The target was a polyketide cyclase/dehydrase from Actinomycetes.

Target sequence: MWTTNYTQTTTAAPSAVWGALERLHSGTPLGPNSDAFELHGPFAVGTTLTITPQGQEPMQSTIVSLVADTTYADRTVFGDLELTFRHDLAPSADGGTTVTHTLIIDGPGSDDIGPELGPQISGDFPVAMAELLSAAEQSSE

Starting nanobody, numbered sequentially along the chain: QVQLQESGGGLVQAGGSLRLSCAASGNTGSIFMMGWYRQAPGKEREFVAAILGIGVTRYADSVKGRFTISRDNAKNTVYLQMNSLKPEDTAVYYCASNGELYWGQGTQVTVSS

Backbone model:
Amino acid sequence: MWTTNYTQTTTAAPSAVWGALERLHSGTPLGPNSDAFELHGPFAVGTTLTITPQGQEPMQSTIVSLVADTTYADRTVFGDLELTFRHDLAPSADGGTTVTHTLIIDGPGSDDIGPELGPQISGDFPVAMAELLSAAEQSSE
Amino acid sequence: QVQLQESGGGLVQAGGSLRLSCAASGNTGSIFMMGWYRQAPGKEREFVAAILGIGVTRYADSVKGRFTISRDNAKNTVYLQMNSLKPEDTAVYYCASNGELYWGQGTQVTVSS
């Protein structure tokens, strides 16, 4: 298993960040750098979605974790290799939120390929985070 | 829609070599992941090799050191060079892409003793 994460804070409450996450994964772009999402059912664990990163062909993913205001994760499977994208929201003392994006690469040989492959995938986490937090902060006002 | 077309299968003696090709068409963007799977009669389909991202390669333990995956982006084509072939490598070989969203029709590889 190989993993990496990126963490930022916002003044937006967890519910506002969650609302932006749900809008994005339901198919509403948050900004010009958003991946395109198409949700194939309710926003719930087990629902499949199509993810089309900018300039790339689509891939299929499944929601594997969903706890409102707290955790969302989806997973893309390539044979016995799994790519999990997890978003964790933690309330801060001042009413805001600490948001962590995590990439998990798991399966046979993931420790060998993760250090090279992982940064190629997680490299857009700062931009994606900035768009998420901007959207959450706008909806708080 | 992406379409995948395999070629290069055939009959070869043990110890021999084959090169499989998988040509992608219909794509308007880059393909993040392309790979090879195989299925022998009466067995489950198994992973063989993949190329991901900007050229990260992955191999099943059973083929490591004998098989090499490569990609020609200008031709939208992925290759599987299979060396030191064994009768146990006999299978239908399938090309797949992007979380197994797209599959080719398969090409037969038969390795005789």

All structures and binding outcomes below were predicted by computation, and none was measured.

## Variant 1: V56→F and G99→A

Binder V56, in CDR2, lay against the target's helical I113, E116 and L117, while G99, in CDR3, grazed target strand residues T76, V77 and F78. Owing to these mutations, the predicted complex weakened greatly. F56 lost target I113, A99 made only marginal contacts, and binder I54 lost its backbone hydrogen bond to target Q120. The bulky ring may have displaced CDR2, although either mutation could have been responsible.

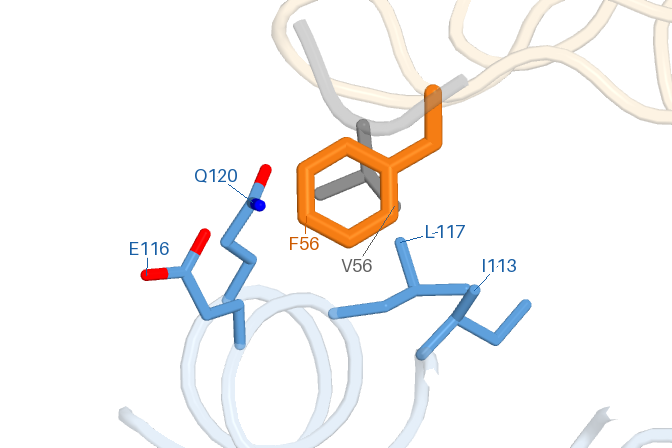
V56→F beside target I113, E116, L117 and Q120, with the old side chain gray, the new one orange and target residues blue. The close-ups each come from a single predicted structure, whose polar contacts are dashed; the text counts only contacts that most of the models share.

## Variant 2: L52→I

Binder L52, in CDR2, rested on target L117. The isoleucine variant behaved as an improved binder in the prediction and became the incumbent. I52 kept that contact, and binder M33 gained one with target M59. Earlier branching of the side chain probably fitted this hydrophobic surface better.

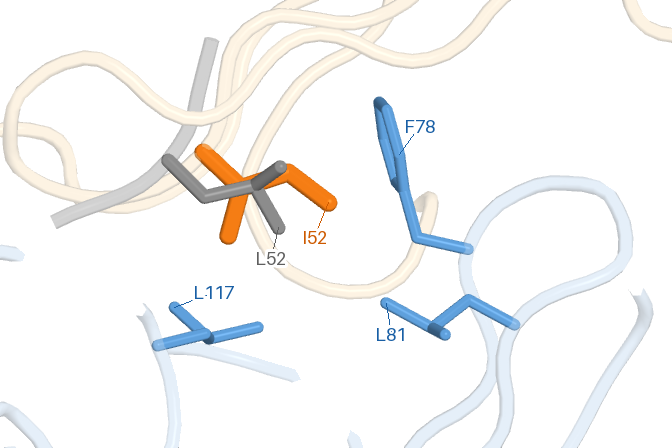
L52→I with target F78, L81 and L117.

## Variant 3: S30→R

Binder S30, in CDR1, made backbone hydrogen bonds with target G55 and E57, and its hydroxyl also bonded to the G55 backbone. Arginine yielded a binder predicted to grip less firmly than the incumbent. Only the backbone pairing survived, and binder M33 shifted from target M59 to L83. These changes did not clearly explain the decline.

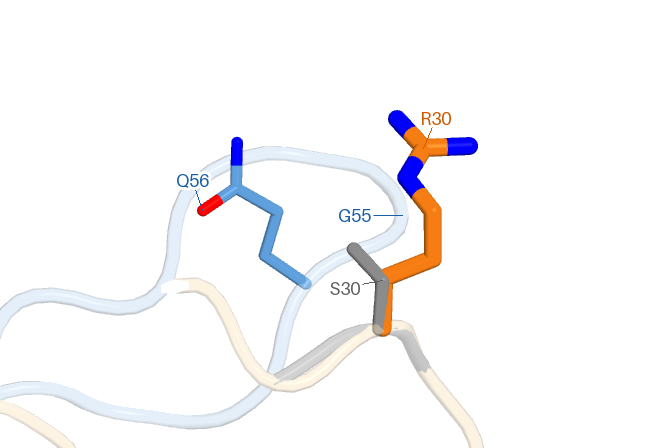
S30→R near target G55 and Q56.

## Variant 4: G99→H

Binder G99 sat at the edge of contact with target M59, Q60 and T76 to F78. Histidine was expected to weaken binding sharply. H99 pressed against most of these residues, but binder I31, M33 and N98 lost contacts with target E57, M59 and P58, respectively. The ring apparently made room for itself at its neighbours' expense.

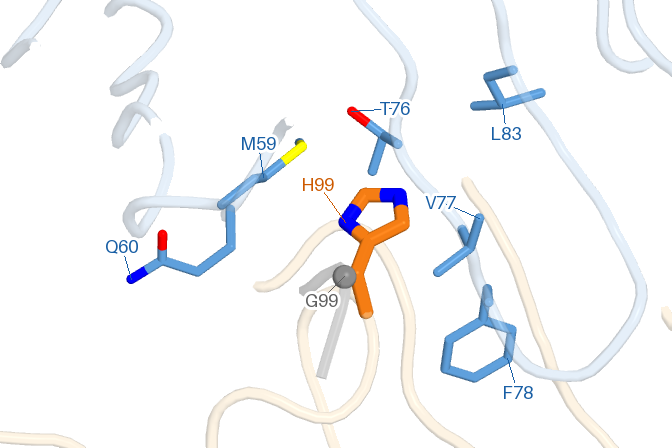
G99→H among target M59, Q60, T76, V77, F78 and L83.

## Variant 5: G29→E and F32→Y

In CDR1, the backbone of G29 bonded to target E57, and F32 contacted target Q56, L117 and I121. With both mutations, the modelled complex weakened severely. No reliable pose emerged. Charge repulsion from target E57 and a hydroxyl on a hydrophobic surface were both plausible causes.

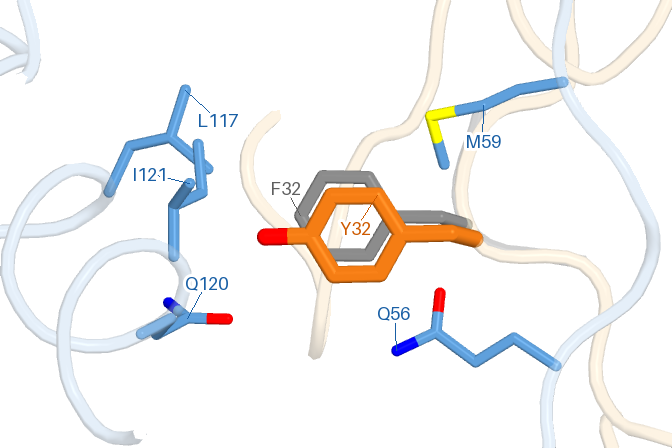
F32→Y with target Q56, M59, L117, Q120 and I121.

## Variant 6: I52→K

Binder I52 lay against target L117. The lysine variant was predicted to be a badly compromised binder. It could not be placed with confidence, probably because a charge was poorly accommodated among hydrophobic side chains.

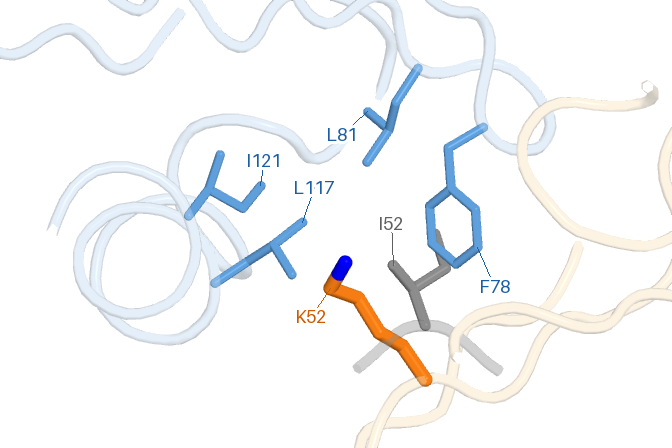
I52→K near target F78, L81, L117 and I121.

## Variant 7: G29→F, I52→L and G99→S

Binder G29 bonded to target E57, I52 touched target L117, and G99 skimmed the target's strands. These mutations yielded a far looser predicted grip than the incumbent's. F29 lay along target G55 to E57, L52 added target F78, and S99 remained peripheral. Binder T28, G29 and S30 lost their hydrogen bonds to target E57, suggesting a disturbed CDR1, though no mutation was isolated.

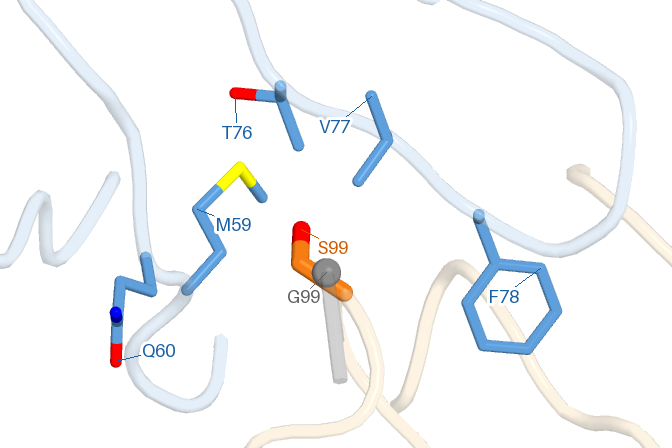
G99→S with target M59, Q60, T76, V77 and F78.

## Variant 8: G35→R, G99→F and Y102→F

All these binder positions made only glancing contacts: G35 with target F78, G99 with the target's strands, and Y102 with target E57 and P58. The combination was expected to weaken binding drastically. No dependable pose was found, perhaps because large side chains could not fit where the glycines had been.

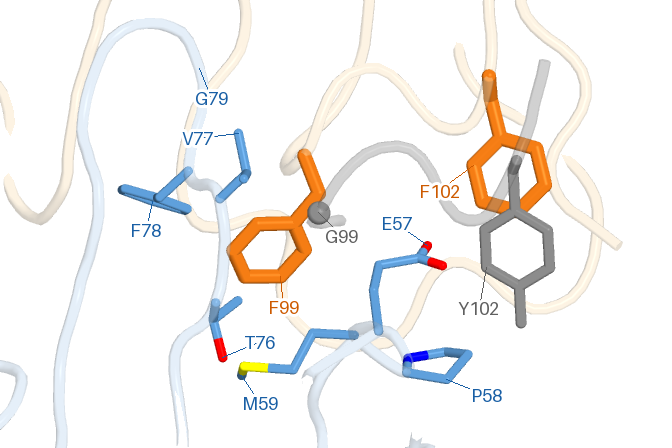
G99→F and Y102→F near target E57 to M59 and T76 to G79.

## Variant 9: G99→L

Binder G99 again lay just off target M59, Q60 and T76 to F78. Owing to leucine alone, the computed complex weakened greatly. Its pose was uncertain. Taken with the histidine result, this suggested a gap too narrow for bulky residues, whether polar or hydrophobic.

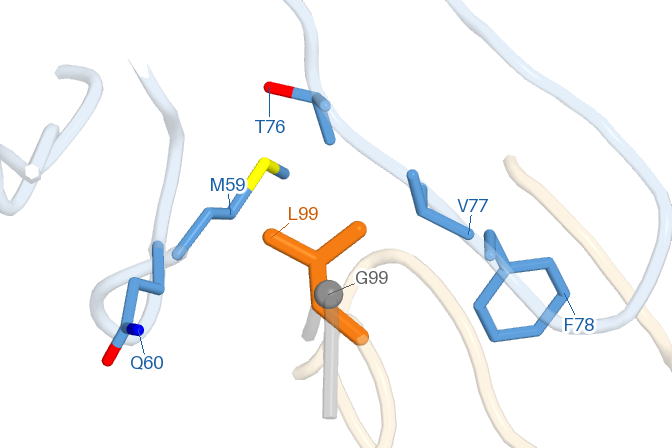
G99→L with target M59, Q60, T76, V77 and F78.

## Variant 10: I54→L and R58→H

In CDR2, I54 contacted target Q120 and bonded to it through its backbone. Binder R58 formed a salt bridge with target D80, touched L81 and I113, and bonded to the P108 backbone. The variant behaved as a better predicted binder and became the incumbent. L54 preserved its contacts, while H58 replaced the salt bridge with a hydrogen bond and kept the rest. The salt bridge thus appeared dispensable, but the contacts did not explain the gain or assign it to either mutation.

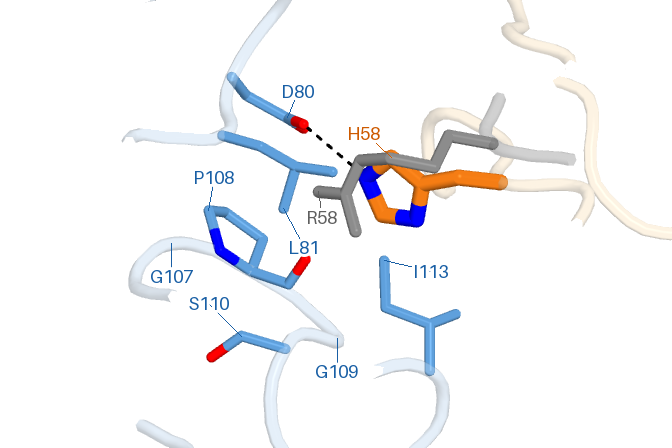
R58→H with target D80, L81, G107 to S110 and I113.

## Variant 11: I52→T and G99→L

Binder I52 rested on target L117, and G99 brushed target V77 and F78. The pair yielded a binder modelled to grip far less firmly than the incumbent. No trustworthy pose resulted. Leucine at 99 had already been damaging alone, so little could be inferred about threonine.

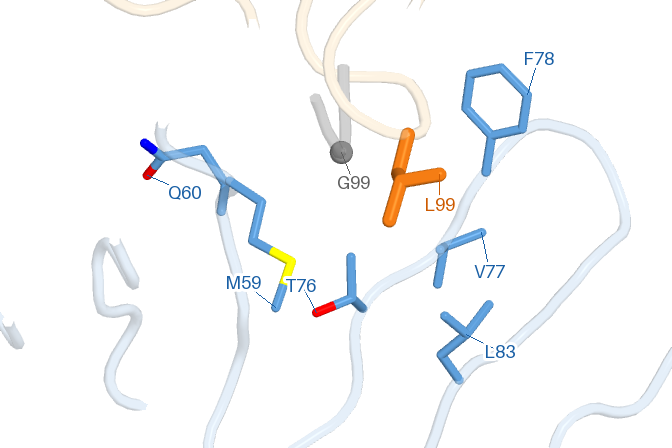
G99→L among target M59, Q60, T76, V77, F78 and L83.

## Variant 12: G29→H

Binder G29 offered target E57 a backbone hydrogen bond. Histidine was expected to leave binding about unchanged, and the incumbent stayed. H29 kept the bond and lay along target G55 to E57, perhaps offsetting the loss of binder T28's side-chain bond to E57.

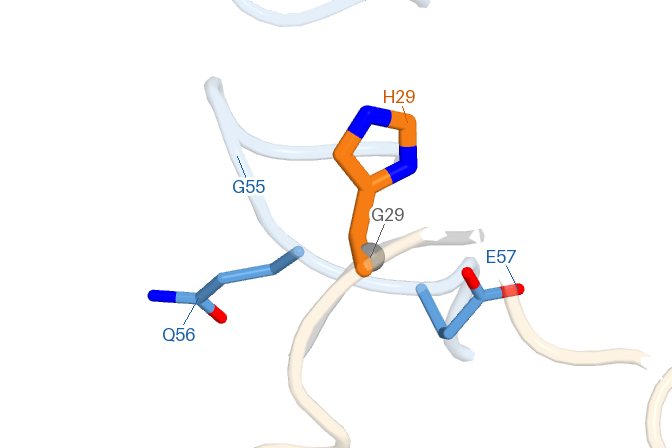
G29→H beside target G55, Q56 and E57.

## Variant 13: I31→P

In the incumbent, I31 of CDR1 scarcely reached target E57. With proline there, the predicted complex weakened. P31 made closer contact, but binder T28 and G29 lost their hydrogen bonds to E57. The rigid ring probably bent the loop away from its bonding geometry.

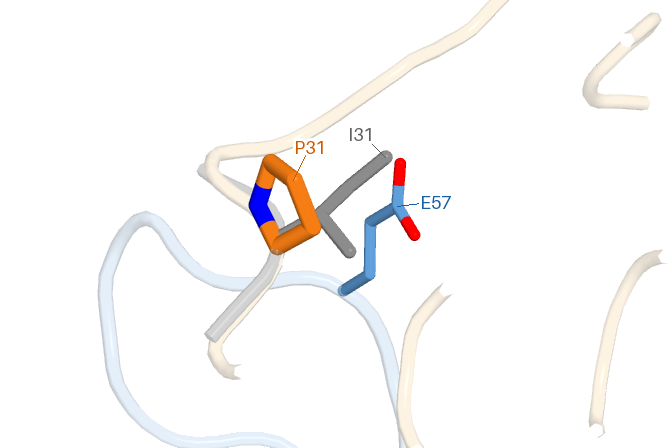
I31→P next to target E57.

## Variant 14: T28→G, G99→S and Y102→F

Binder T28 bonded to target E57 through backbone and side chain, G99 grazed target V77 and F78, and Y102 grazed target E57 and P58. The variant emerged as an improved binder in the prediction and became the incumbent. G28 kept the backbone bond, S99 bonded to the target Q60 backbone, and F102 settled on target P58. Serine seemed small enough to fit, but it had made no such bond in variant 7, and no mutation could be credited individually.

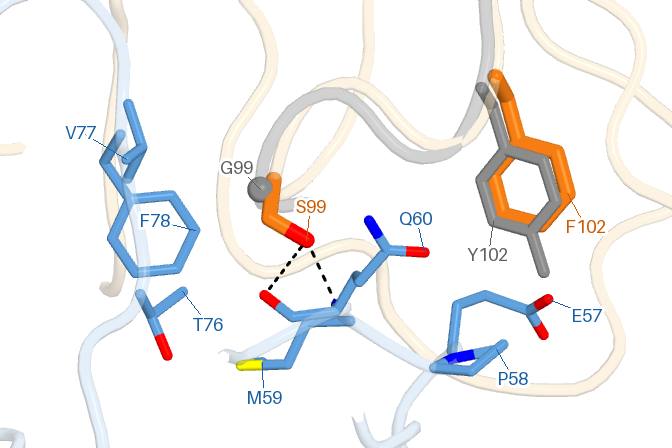
G99→S and Y102→F with target E57 to Q60 and T76 to F78.

## Variant 15: S30→R, L54→F and T57→V

Binder S30 bonded to target G55 and E57, L54 engaged target Q120, and T57 lightly touched target I113. The mutations yielded a predicted grip about as firm as the incumbent's, and were not retained. R30 traded the hydroxyl bond for contact with target Q56, while F54 and V57 reproduced the earlier contacts. Arginine's earlier cost apparently depended on context or was offset here.

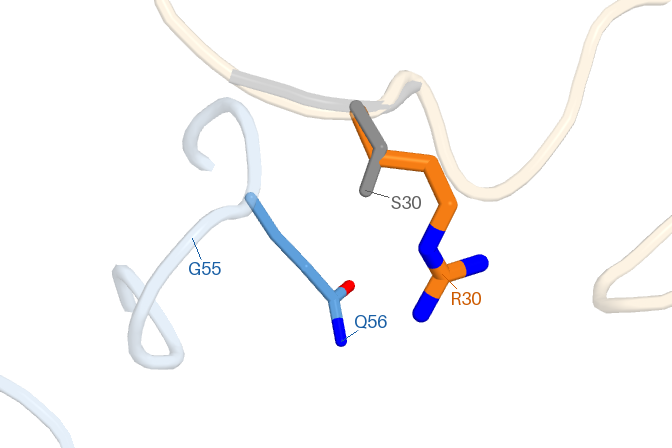
S30→R beside target G55 and Q56.

## Variant 16: I52→P and N98→V

Binder I52 touched target L117, while N98, in CDR3, bonded to the backbone of target E57 and P58 and contacted M59. The pair was expected to weaken binding. P52 added target F78, and V98 moved to target F78 and G79. Binder V2, N27 and G28 all lost target E57. Removing the asparagine amide may have let the binder slip, although proline could also have contributed.

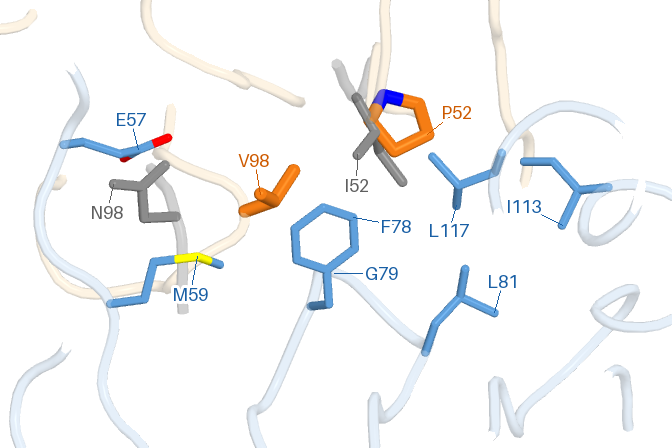
N98→V and I52→P with target E57, M59, F78, G79, L81, I113 and L117.

## Variant 17: S30→L

Binder S30 held target G55 and E57 through its backbone, and G55 through its hydroxyl too. With leucine, the modelled complex held about as before, and the incumbent remained. L30 kept the backbone pairing and contacted target Q56, suggesting that the hydroxyl was replaceable.

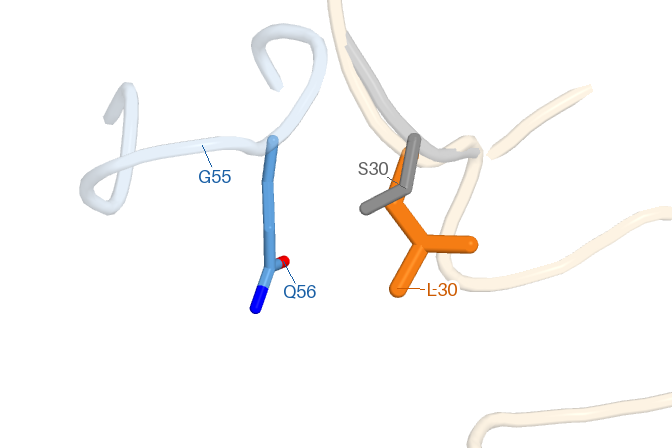
S30→L near target G55 and Q56.

## Variant 18: I52→V and H58→F

Binder I52 contacted target L117, and H58 bonded to target D80 and the P108 backbone while touching L81 and I113. The variant was predicted to be a severely compromised binder. Both new residues kept the hydrophobic contacts, but F58 could form neither hydrogen bond. That loss was the likelier cause, though the shorter valine was not tested alone.

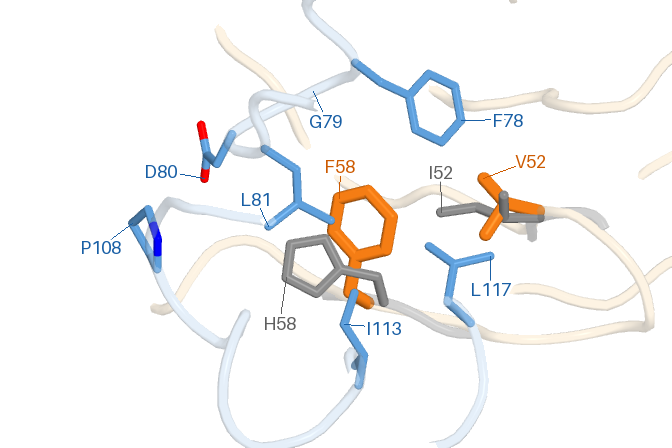
H58→F and I52→V with target F78 to L81, P108, I113 and L117.

## The final design and the target's preferences

Variant 14 was the best overall, carrying T28→G, L52→I, I54→L, R58→H, G99→S and Y102→F. Its interface was modelled with confidence, and its predicted binding far exceeded that of the starting nanobody.

Final sequence: QVQLQESGGGLVQAGGSLRLSCAASGNGGSIFMMGWYRQAPGKEREFVAAIIGLGVTHYADSVKGRFTISRDNAKNTVYLQMNSLKPEDTAVYYCASNSELFWGQGTQVTVSS

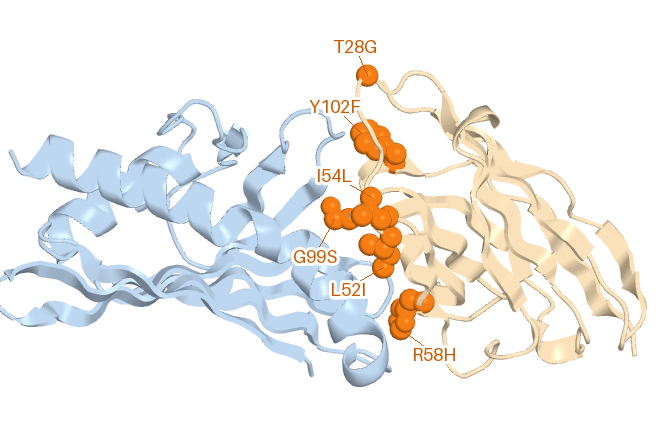
The final complex, with the target pale blue, the binder pale orange and side chains that differ from the start as orange spheres.

The predictions favored a CDR1 whose backbone, at positions 28 to 30, stayed bonded to target E57 and G55. Side chains there could vary, but proline at 31 was unfavorable. The target's hydrophobic F78, L117 and I121 were covered by binder F32, M33, I52 and V56, with isoleucine preferred to leucine at 52 and lysine strongly disfavored. Binder 54 held target Q120 through its backbone and appeared to accept several hydrophobic residues.

Elsewhere, the predictions favored well-placed hydrogen bond donors: histidine or arginine at binder 58 for target D80 and P108, and asparagine at 98 for the backbone of target E57 and P58. Framework Y37, never varied, bonded to target G79, while binder L101 and F102 covered target P58. Position 99 needed to stay small, as glycine or a serine able to reach target Q60. Above all, the predictions argued against bulk at 99 and against new contacts gained at the expense of the hydrogen bonds around target E57.